An exposed β-strand poses a double chemical problem: a binder must satisfy its backbone hydrogen bonds while fitting side chains to the mixed polar and nonpolar surface around it. Here the strand belonged to a protein annotated as 4-aminobutyrate aminotransferase from an unclassified Methylobacterium.

Target sequence: MPWFLSLLLLSGVLIGSVQAKEVRRTVDGKAGQDARIGLFGSITPDCKAERTPPVRIVQPPTHGTIIVGAGQTQVPASGGSCAGSAFPVLAIFYRPAADFAGEDTTILEFDSGLPEKQVQIVDVIIQR

Starting 87-residue minibinder: MKLLYAYLWREGDKLKAAYMYRLEGKDIFIFVEPQITAKNFDDAVKELLEYLKEEYKFAGLPTEEVNPKIEKIKVGDKEVIRMKFPQ

In silico complex, binder last:
Amino acid sequence: MPWFLSLLLLSGVLIGSVQAKEVRRTVDGKAGQDARIGLFGSITPDCKAERTPPVRIVQPPTHGTIIVGAGQTQVPASGGSCAGSAFPVLAIFYRPAADFAGEDTTILEFDSGLPEKQVQIVDVIIQR
Amino acid sequence: MKLLYAYLWREGDKLKAAYMYRLEGKDIFIFVEPQITAKNFDDAVKELLEYLKEEYKFAGLPTEEVNPKIEKIKVGDKEVIRMKFPQ
């Protein structure tokens, strides 16, 4: 008597296009300190500042908070025709909870008026 | 300069373009909306790619690396060209 003919249900849903419109990246930080997770800006082809596109927190982190601030930065020498231009940025920081060390994740979404929203998955690794 | 995505779409009678890039492996992301003069998508793709190759020349980068995967997609009822750059 054969004991079992188990059909192995291989639910191999390979989602191989996680990056179809997403960027996934890792940011390192230190316990007790804010970690900068992104600067976001818009410039014209004539190297003039434009309004920074809105960024939304689609998934907040579990072990910290997101802080949004205003800042300014400069296009580096290797940044194409706008090298040297200063422009305003939206600065996004992760503030770990007190005494937290380990891994956290947040999902950010831009609404820049493009036909498709841009999504960033940010893994934050906080070391003691 | 590391290109991430570029888009072409129609708004009224005009073709619009935009792209996003990351500055040299840093966490700095920049959006740009260049003007497109072409009247159809095929010509606009060529115009946008030429523009981006010129930006690479200014950055001291090889223009051969402006080599996106180009897809025609539909967002709602609008036709959109999406360019995804290798990372």
């Amino acid at each position: 008597m054969p004991w079992f003919l188990s059909l192995l249900l291989l639910s191999g849903v390979l989602i191989g296009s996680v990056q179809a419109k997403e960027v996934r990246r890792t940011v390192d930080g230190k316990a007790g300190q804010d970690a900068r997770i992104g600067l976001f800006g818009s410039i014209t082809p004539d190297c003039k500042a434009e309004r920074t596109p809105p960024v939304r927190i689609v998934q907040p982190p579990t072990h910290g908070t997101i802080i949004v601030g205003a800042g300014q930065t400069q296009v580096p020498a290797s940044g194409g025709s706008c090298a040297g231009s200063a422009f305003p940025v939206l600065a996004i920081f992760y503030r770990p909870a007190a005494d937290f060390a380990g891994e956290d994740t947040t999902i950010l979404e831009f609404d820049s008026g493009l036909p498709e929203k841009q999504v960033q998955i940010v893994d934050v690794i906080i070391q003691r | 300069m590391k290109l991430l995505y570029a888009y072409l779409w129609r708004e009224g009678d005009k073709l619009k373009a935009a792209y996003m890039y990351r500055l040299e492996g840093k966490d700095i992301f920049i959006f740009v909306e260049p003007q497109i003069t072409a009247k159809n998508f095929d010509d606009a793709v060529k115009e946008l790619l030429e523009y981006l190759k010129e930006e690479y020349k200014f950055a001291g980068l090889p223009t051969e690396e402006v080599n996106p995967k180009i897809e025609k997609i539909k967002v709602g009822d609008k036709e959109v060209i999406r360019m995804k750059f290798p990372q």

All structures and judgments of binding below came from computation, not experiment. In the starting model, binder strand 3 paired with the target from Leu39 to Ile43.

## Variant 1

The combination p.Ile28Met + p.Phe29Ile + p.Val32Met greatly underperformed the starting design in silico. On strand 3, Ile29 preserved the backbone pairing but lost the ring's contacts with target Arg25 and Gln120. Met28 added target Thr73, while Met32 exchanged target Pro45 for Ile43 and Thr44.

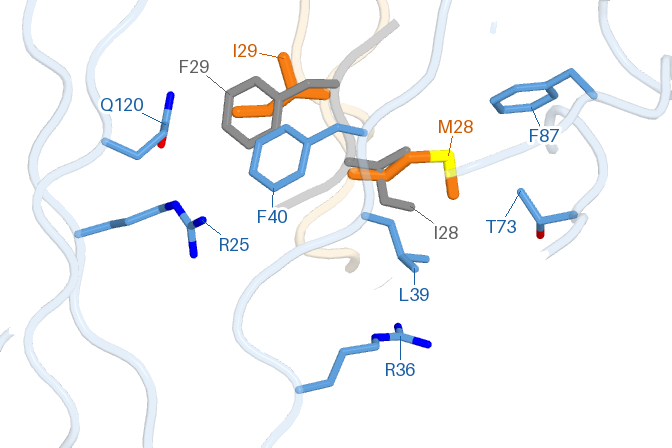
Mutations p.Phe29Ile + p.Ile28Met near target Arg25, Leu39 and Phe40, with old side chains gray, new ones orange and target residues blue. Only one of the repeated predictions is pictured each time, with dashes for its possible hydrogen bonds; the description keeps to bonds found in a majority of the models.

## Variant 2

With p.Tyr5Phe + p.Phe29Glu, the modelled interface deteriorated sharply. Removing the hydroxyl on strand 1 eliminated hydrogen bonds to the target backbone from Ala20 to Glu22. Glu29 hydrogen-bonded to target Gln120 but no longer lay against Arg25.

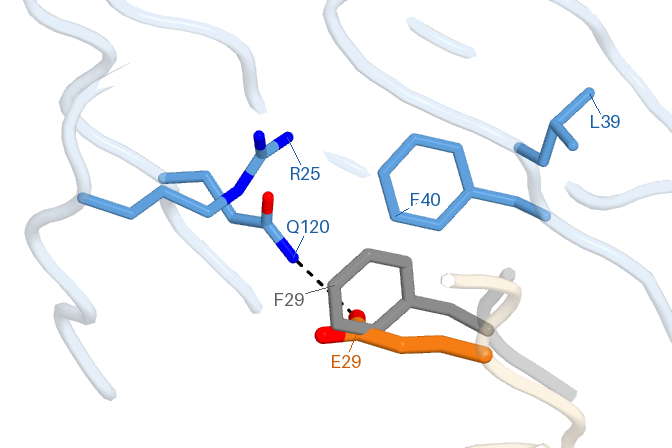
Mutation p.Phe29Glu beside target Arg25, Phe40 and Gln120.

## Variant 3

The loop mutations p.Glu24Lys + p.Asp27Val underperformed badly in silico. Binder position 24 had no persistent contact before or after. Val27 added packing against target Arg36, Ile37 and Gly38, but the binder shifted, losing packing from Ala18 and Arg82, which may have outweighed that gain.

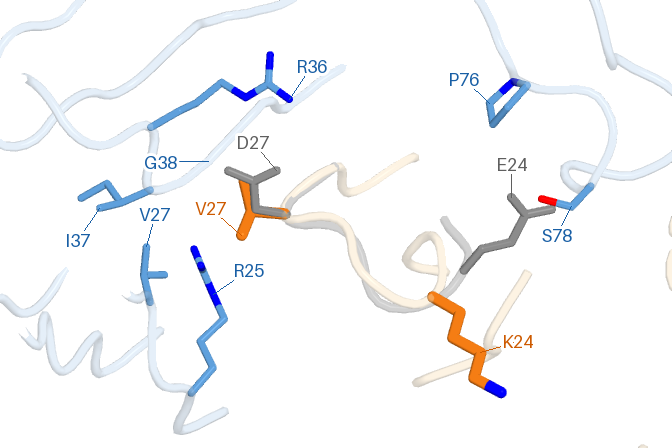
Mutations p.Glu24Lys + p.Asp27Val with target Arg36, Ile37 and Gly38.

## Variant 4

After p.Tyr7Val + p.Glu24Asn + p.Phe29Glu, the modelled interface deteriorated greatly. Tyr7, on strand 1, had covered target Leu114 to Glu116 and hydrogen-bonded to Glu116 and Gln118; the shorter valine sustained none of this. Glu29 again lost target Arg25, and Asn24 merely grazed target Ser78.

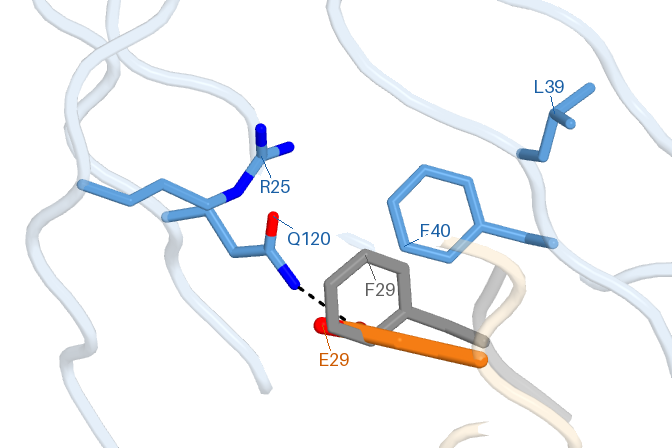
Mutation p.Phe29Glu among target Arg25, Leu39, Phe40 and Gln120.

## Variant 5

The set p.Val32Ile + p.Glu33Lys + p.Phe58Tyr outperformed the start in silico and became the current lead. The larger Ile32 reached target Ile43 while retaining Pro45. In the following loop, Lys33 hydrogen-bonded to the backbone of target Ser112 and touched Gly113. On the helix, Tyr58 still met target Gly80 and Ser81. Closer engagement around the strand's end plausibly helped, although no mutation was tested alone.

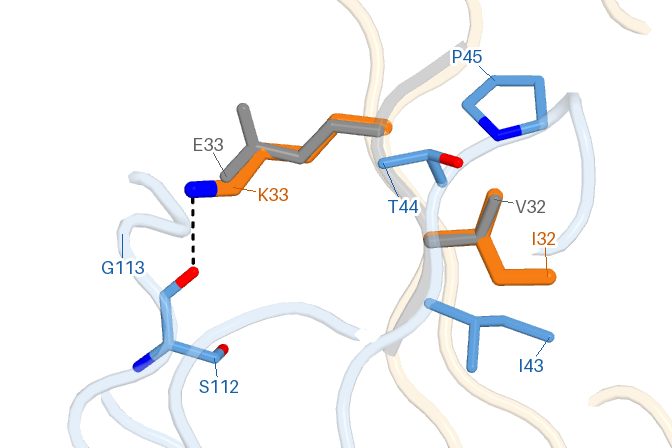
Mutations p.Val32Ile + p.Glu33Lys near target Ile43, Pro45 and Ser112.

## Variant 6

Introducing p.Tyr5Phe + p.Tyr58Leu made little difference in silico, so the current lead stood. Phe5 traded hydrogen bonds for packing against target Val23 and Gln118, while Leu58 retained target Gly80 and Ser81. This tolerance suggested that Glu29 had been the main liability in variant 2.

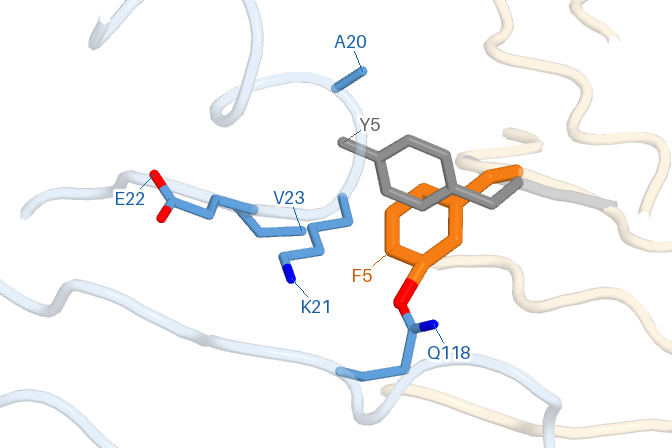
Mutation p.Tyr5Phe with target Ala20, Val23 and Gln118.

## Variant 7

The modelled interface deteriorated severely under this variant's mutations, p.Asp27Glu + p.Phe29Glu + p.Ala59Arg. Previously, Asp27 had formed a salt bridge with target Arg25, Phe29 had packed against that arginine, and Ala59 had skimmed target Ser78 and Gly80. The variant could not be placed reliably, leaving no new contacts to interpret.

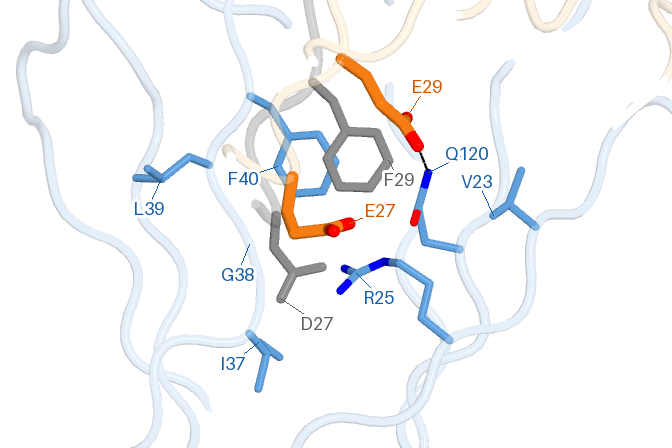
Mutations p.Asp27Glu + p.Phe29Glu with target Arg25, Leu39 and Phe40.

## Variant 8

With p.Ala18Gly + p.Lys26His, the modelled interface improved, and both mutations joined the current lead. In the loop, His26 made a backbone hydrogen bond with target Arg36, where lysine had no lasting contact. Gly18, on strand 2, largely withdrew from target Leu114, which binder Trp9 now engaged. Either rearrangement could have contributed.

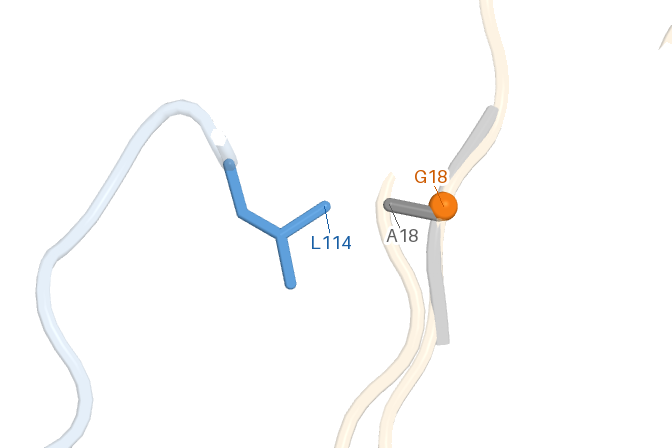
Mutation p.Ala18Gly opposite target Leu114.

## Variant 9

The polar run p.Phe29Ser + p.Ile30Gln + p.Phe31Asn greatly underperformed the current lead in silico. Strand pairing survived, and Gln30 kept target Ile43 and Phe87. However, Ser29 lost target Arg25, and Asn31 lost target Ser42, Pro53 and Gln118. Backbone pairing apparently could not make up for reduced nonpolar packing.

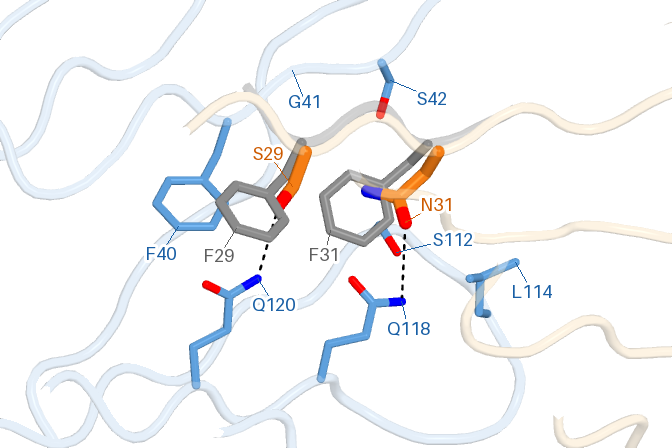
Mutations p.Phe29Ser + p.Phe31Asn near target Phe40, Ser42 and Gln118.

## Variant 10

Under p.Tyr7Lys + p.Phe29Leu + p.Arg82Leu, the modelled interface deteriorated markedly. Target Glu116 lost its hydrogen bond from binder Tyr7 and its salt bridge with Arg82 on strand 5. Lys7 bonded to the backbone of target Pro115 instead, and Leu29 missed target Arg25.

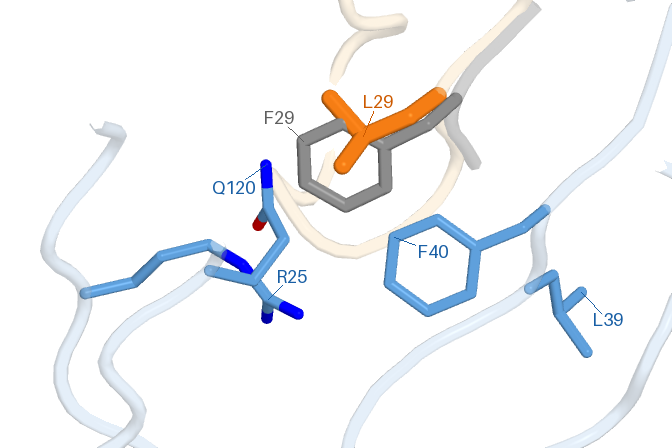
Mutation p.Phe29Leu beside target Arg25, Phe40 and Gln120.

## Variant 11

The pair p.Tyr51Trp + p.Arg82Ile roughly matched the current lead in silico and was not retained. Ile82 gave up the salt bridge to target Glu116, while the bulkier Trp51 reached from the helix onto target Pro45. Either the bridge was dispensable or new packing compensated.

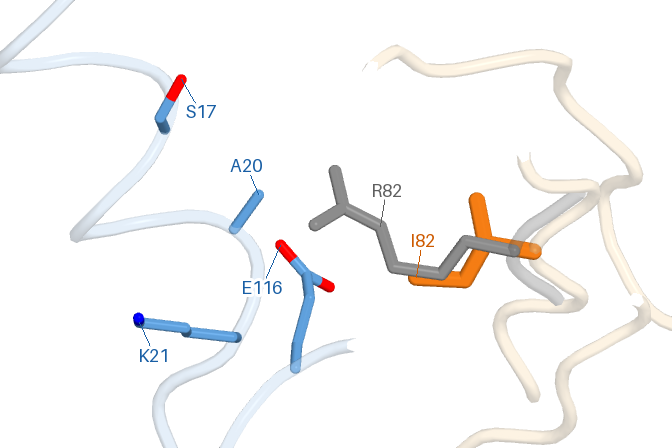
Mutation p.Arg82Ile near target Lys21 and Glu116.

## Variant 12

Combining p.Tyr7Pro + p.Phe29Leu caused a large deterioration of the modelled interface. Pro7 retained target Leu114 and Pro115 but lost Glu116, and Leu29 again lost target Arg25. Proline, lacking an amide hydrogen, may also have disturbed strand 1.

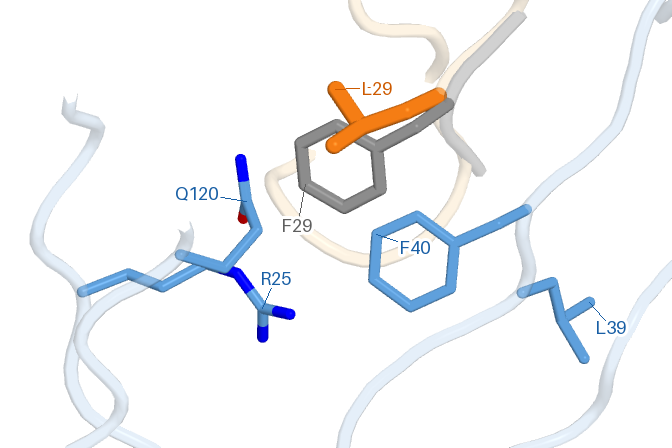
Mutation p.Phe29Leu with target Arg25, Leu39 and Phe40.

## Variant 13

With p.Met20Gln + p.Phe29Thr, performance in silico held about level, and the current lead remained. Gln20, on strand 2, kept target Gln118. Thr29 lost target Arg25 but hydrogen-bonded to Gln120, so losing that packing was not always costly. Threonine's strand preference combined with its hydroxyl may have compensated, as may new contacts from binder Ile28 and Ile30 to target Pro76 and Val75.

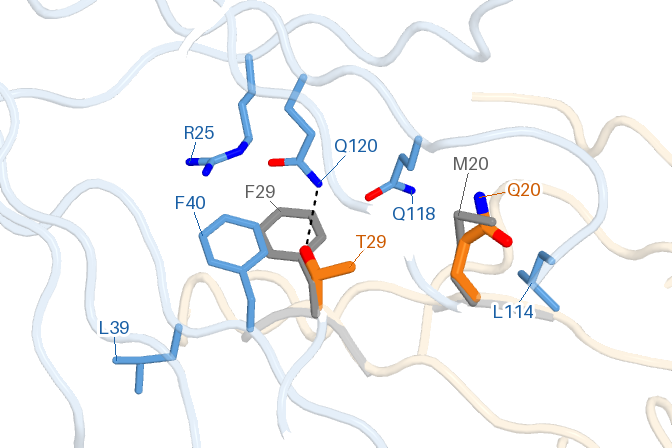
Mutations p.Met20Gln + p.Phe29Thr near target Phe40, Gln118 and Gln120.

## Variant 14

The pair p.Ile28Asp + p.Phe29Ile underperformed heavily in silico, despite a salt bridge from Asp28 to target Arg36. Ile29 lost target Arg25 and Gln120 and, unlike threonine, offered no side-chain hydrogen bond. Aspartate's low strand propensity may have added a penalty.

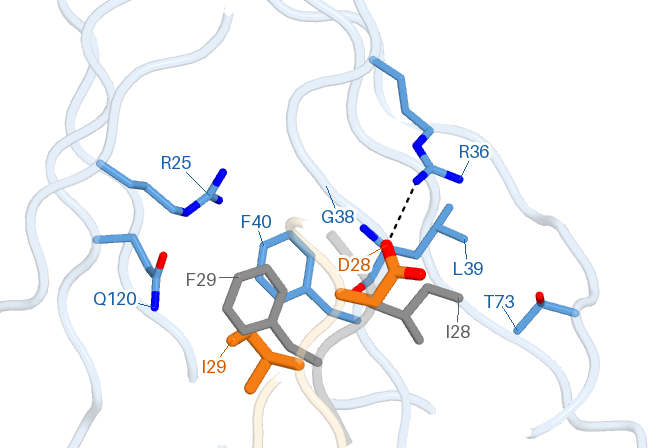
Mutations p.Ile28Asp + p.Phe29Ile beside target Arg36, Leu39 and Phe40.

## Variant 15

After p.Tyr5Val + p.Leu23Val, the modelled interface improved, making this variant the current lead. Binder Val23, on strand 2, kept target Pro76 and added Gly79, while Val5 surrendered tyrosine's hydrogen bonds. Binder Tyr7, Tyr21 and Ile28 gained contacts with target Gln118, Gly79 and Pro76, respectively. Smaller, strand-favoring side chains perhaps let their neighbors settle closer.

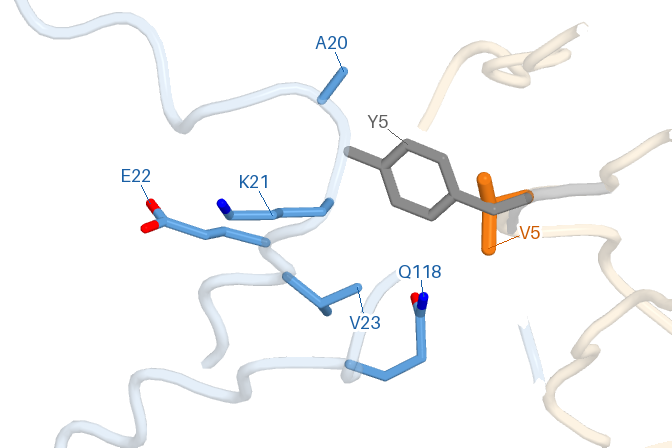
Mutation p.Tyr5Val near target Ala20, Lys21 and Gln118.

## Variant 16

The mutations p.Met20Glu + p.Lys84Thr were essentially neutral in silico and were not carried forward. Glu20 touched target Leu114 and hydrogen-bonded to Gln118, but binder Phe31 and Tyr7 lost the corresponding contacts, suggesting an even exchange. Thr84, on strand 5, retained target Ala20.

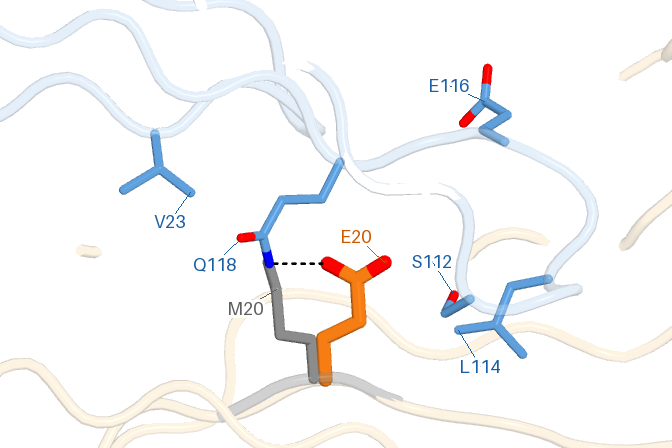
Mutation p.Met20Glu beside target Leu114 and Gln118.

## What the predictions favored

Variant 15 was the best overall and far outperformed the start in silico, carrying p.Tyr5Val + p.Ala18Gly + p.Leu23Val + p.Lys26His + p.Val32Ile + p.Glu33Lys + p.Phe58Tyr.

Final sequence: MKLLVAYLWREGDKLKAGYMYRVEGHDIFIFIKPQITAKNFDDAVKELLEYLKEEYKYAGLPTEEVNPKIEKIKVGDKEVIRMKFPQ

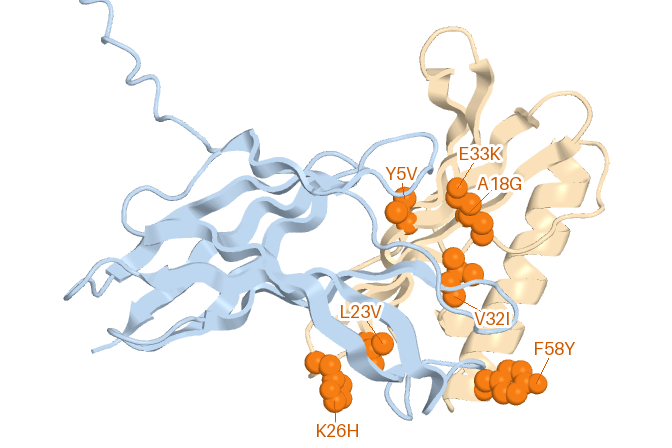
The final complex, with the target pale blue, the binder pale orange and mutated side chains as orange spheres.

The predictions favored a hydrophobic binder strand, Ile28 to Ile32, paired with target Leu39 to Ile43. Phe29 covered target Arg25, Phe40 and Gln120, while Phe31 reached target Pro53 and Leu114. Alongside, aromatic Tyr7 and Trp9 held the target's Leu114 loop, with Tyr7 and Arg82 supplying polar partners for target Glu116.

Gains came in groups around this core: valines at binder positions 5 and 23, Gly18 with His26, and Ile32 with Lys33 and Tyr58. Binder positions 20, 58 and 82 tolerated some change. The predictions argued against making strand 3 acidic or broadly polar, and against replacing Tyr7, Asp27 or Phe29, although these changes were only tested in combinations. Among replacements for Phe29, only threonine, accompanied by Gln20, avoided a large predicted loss.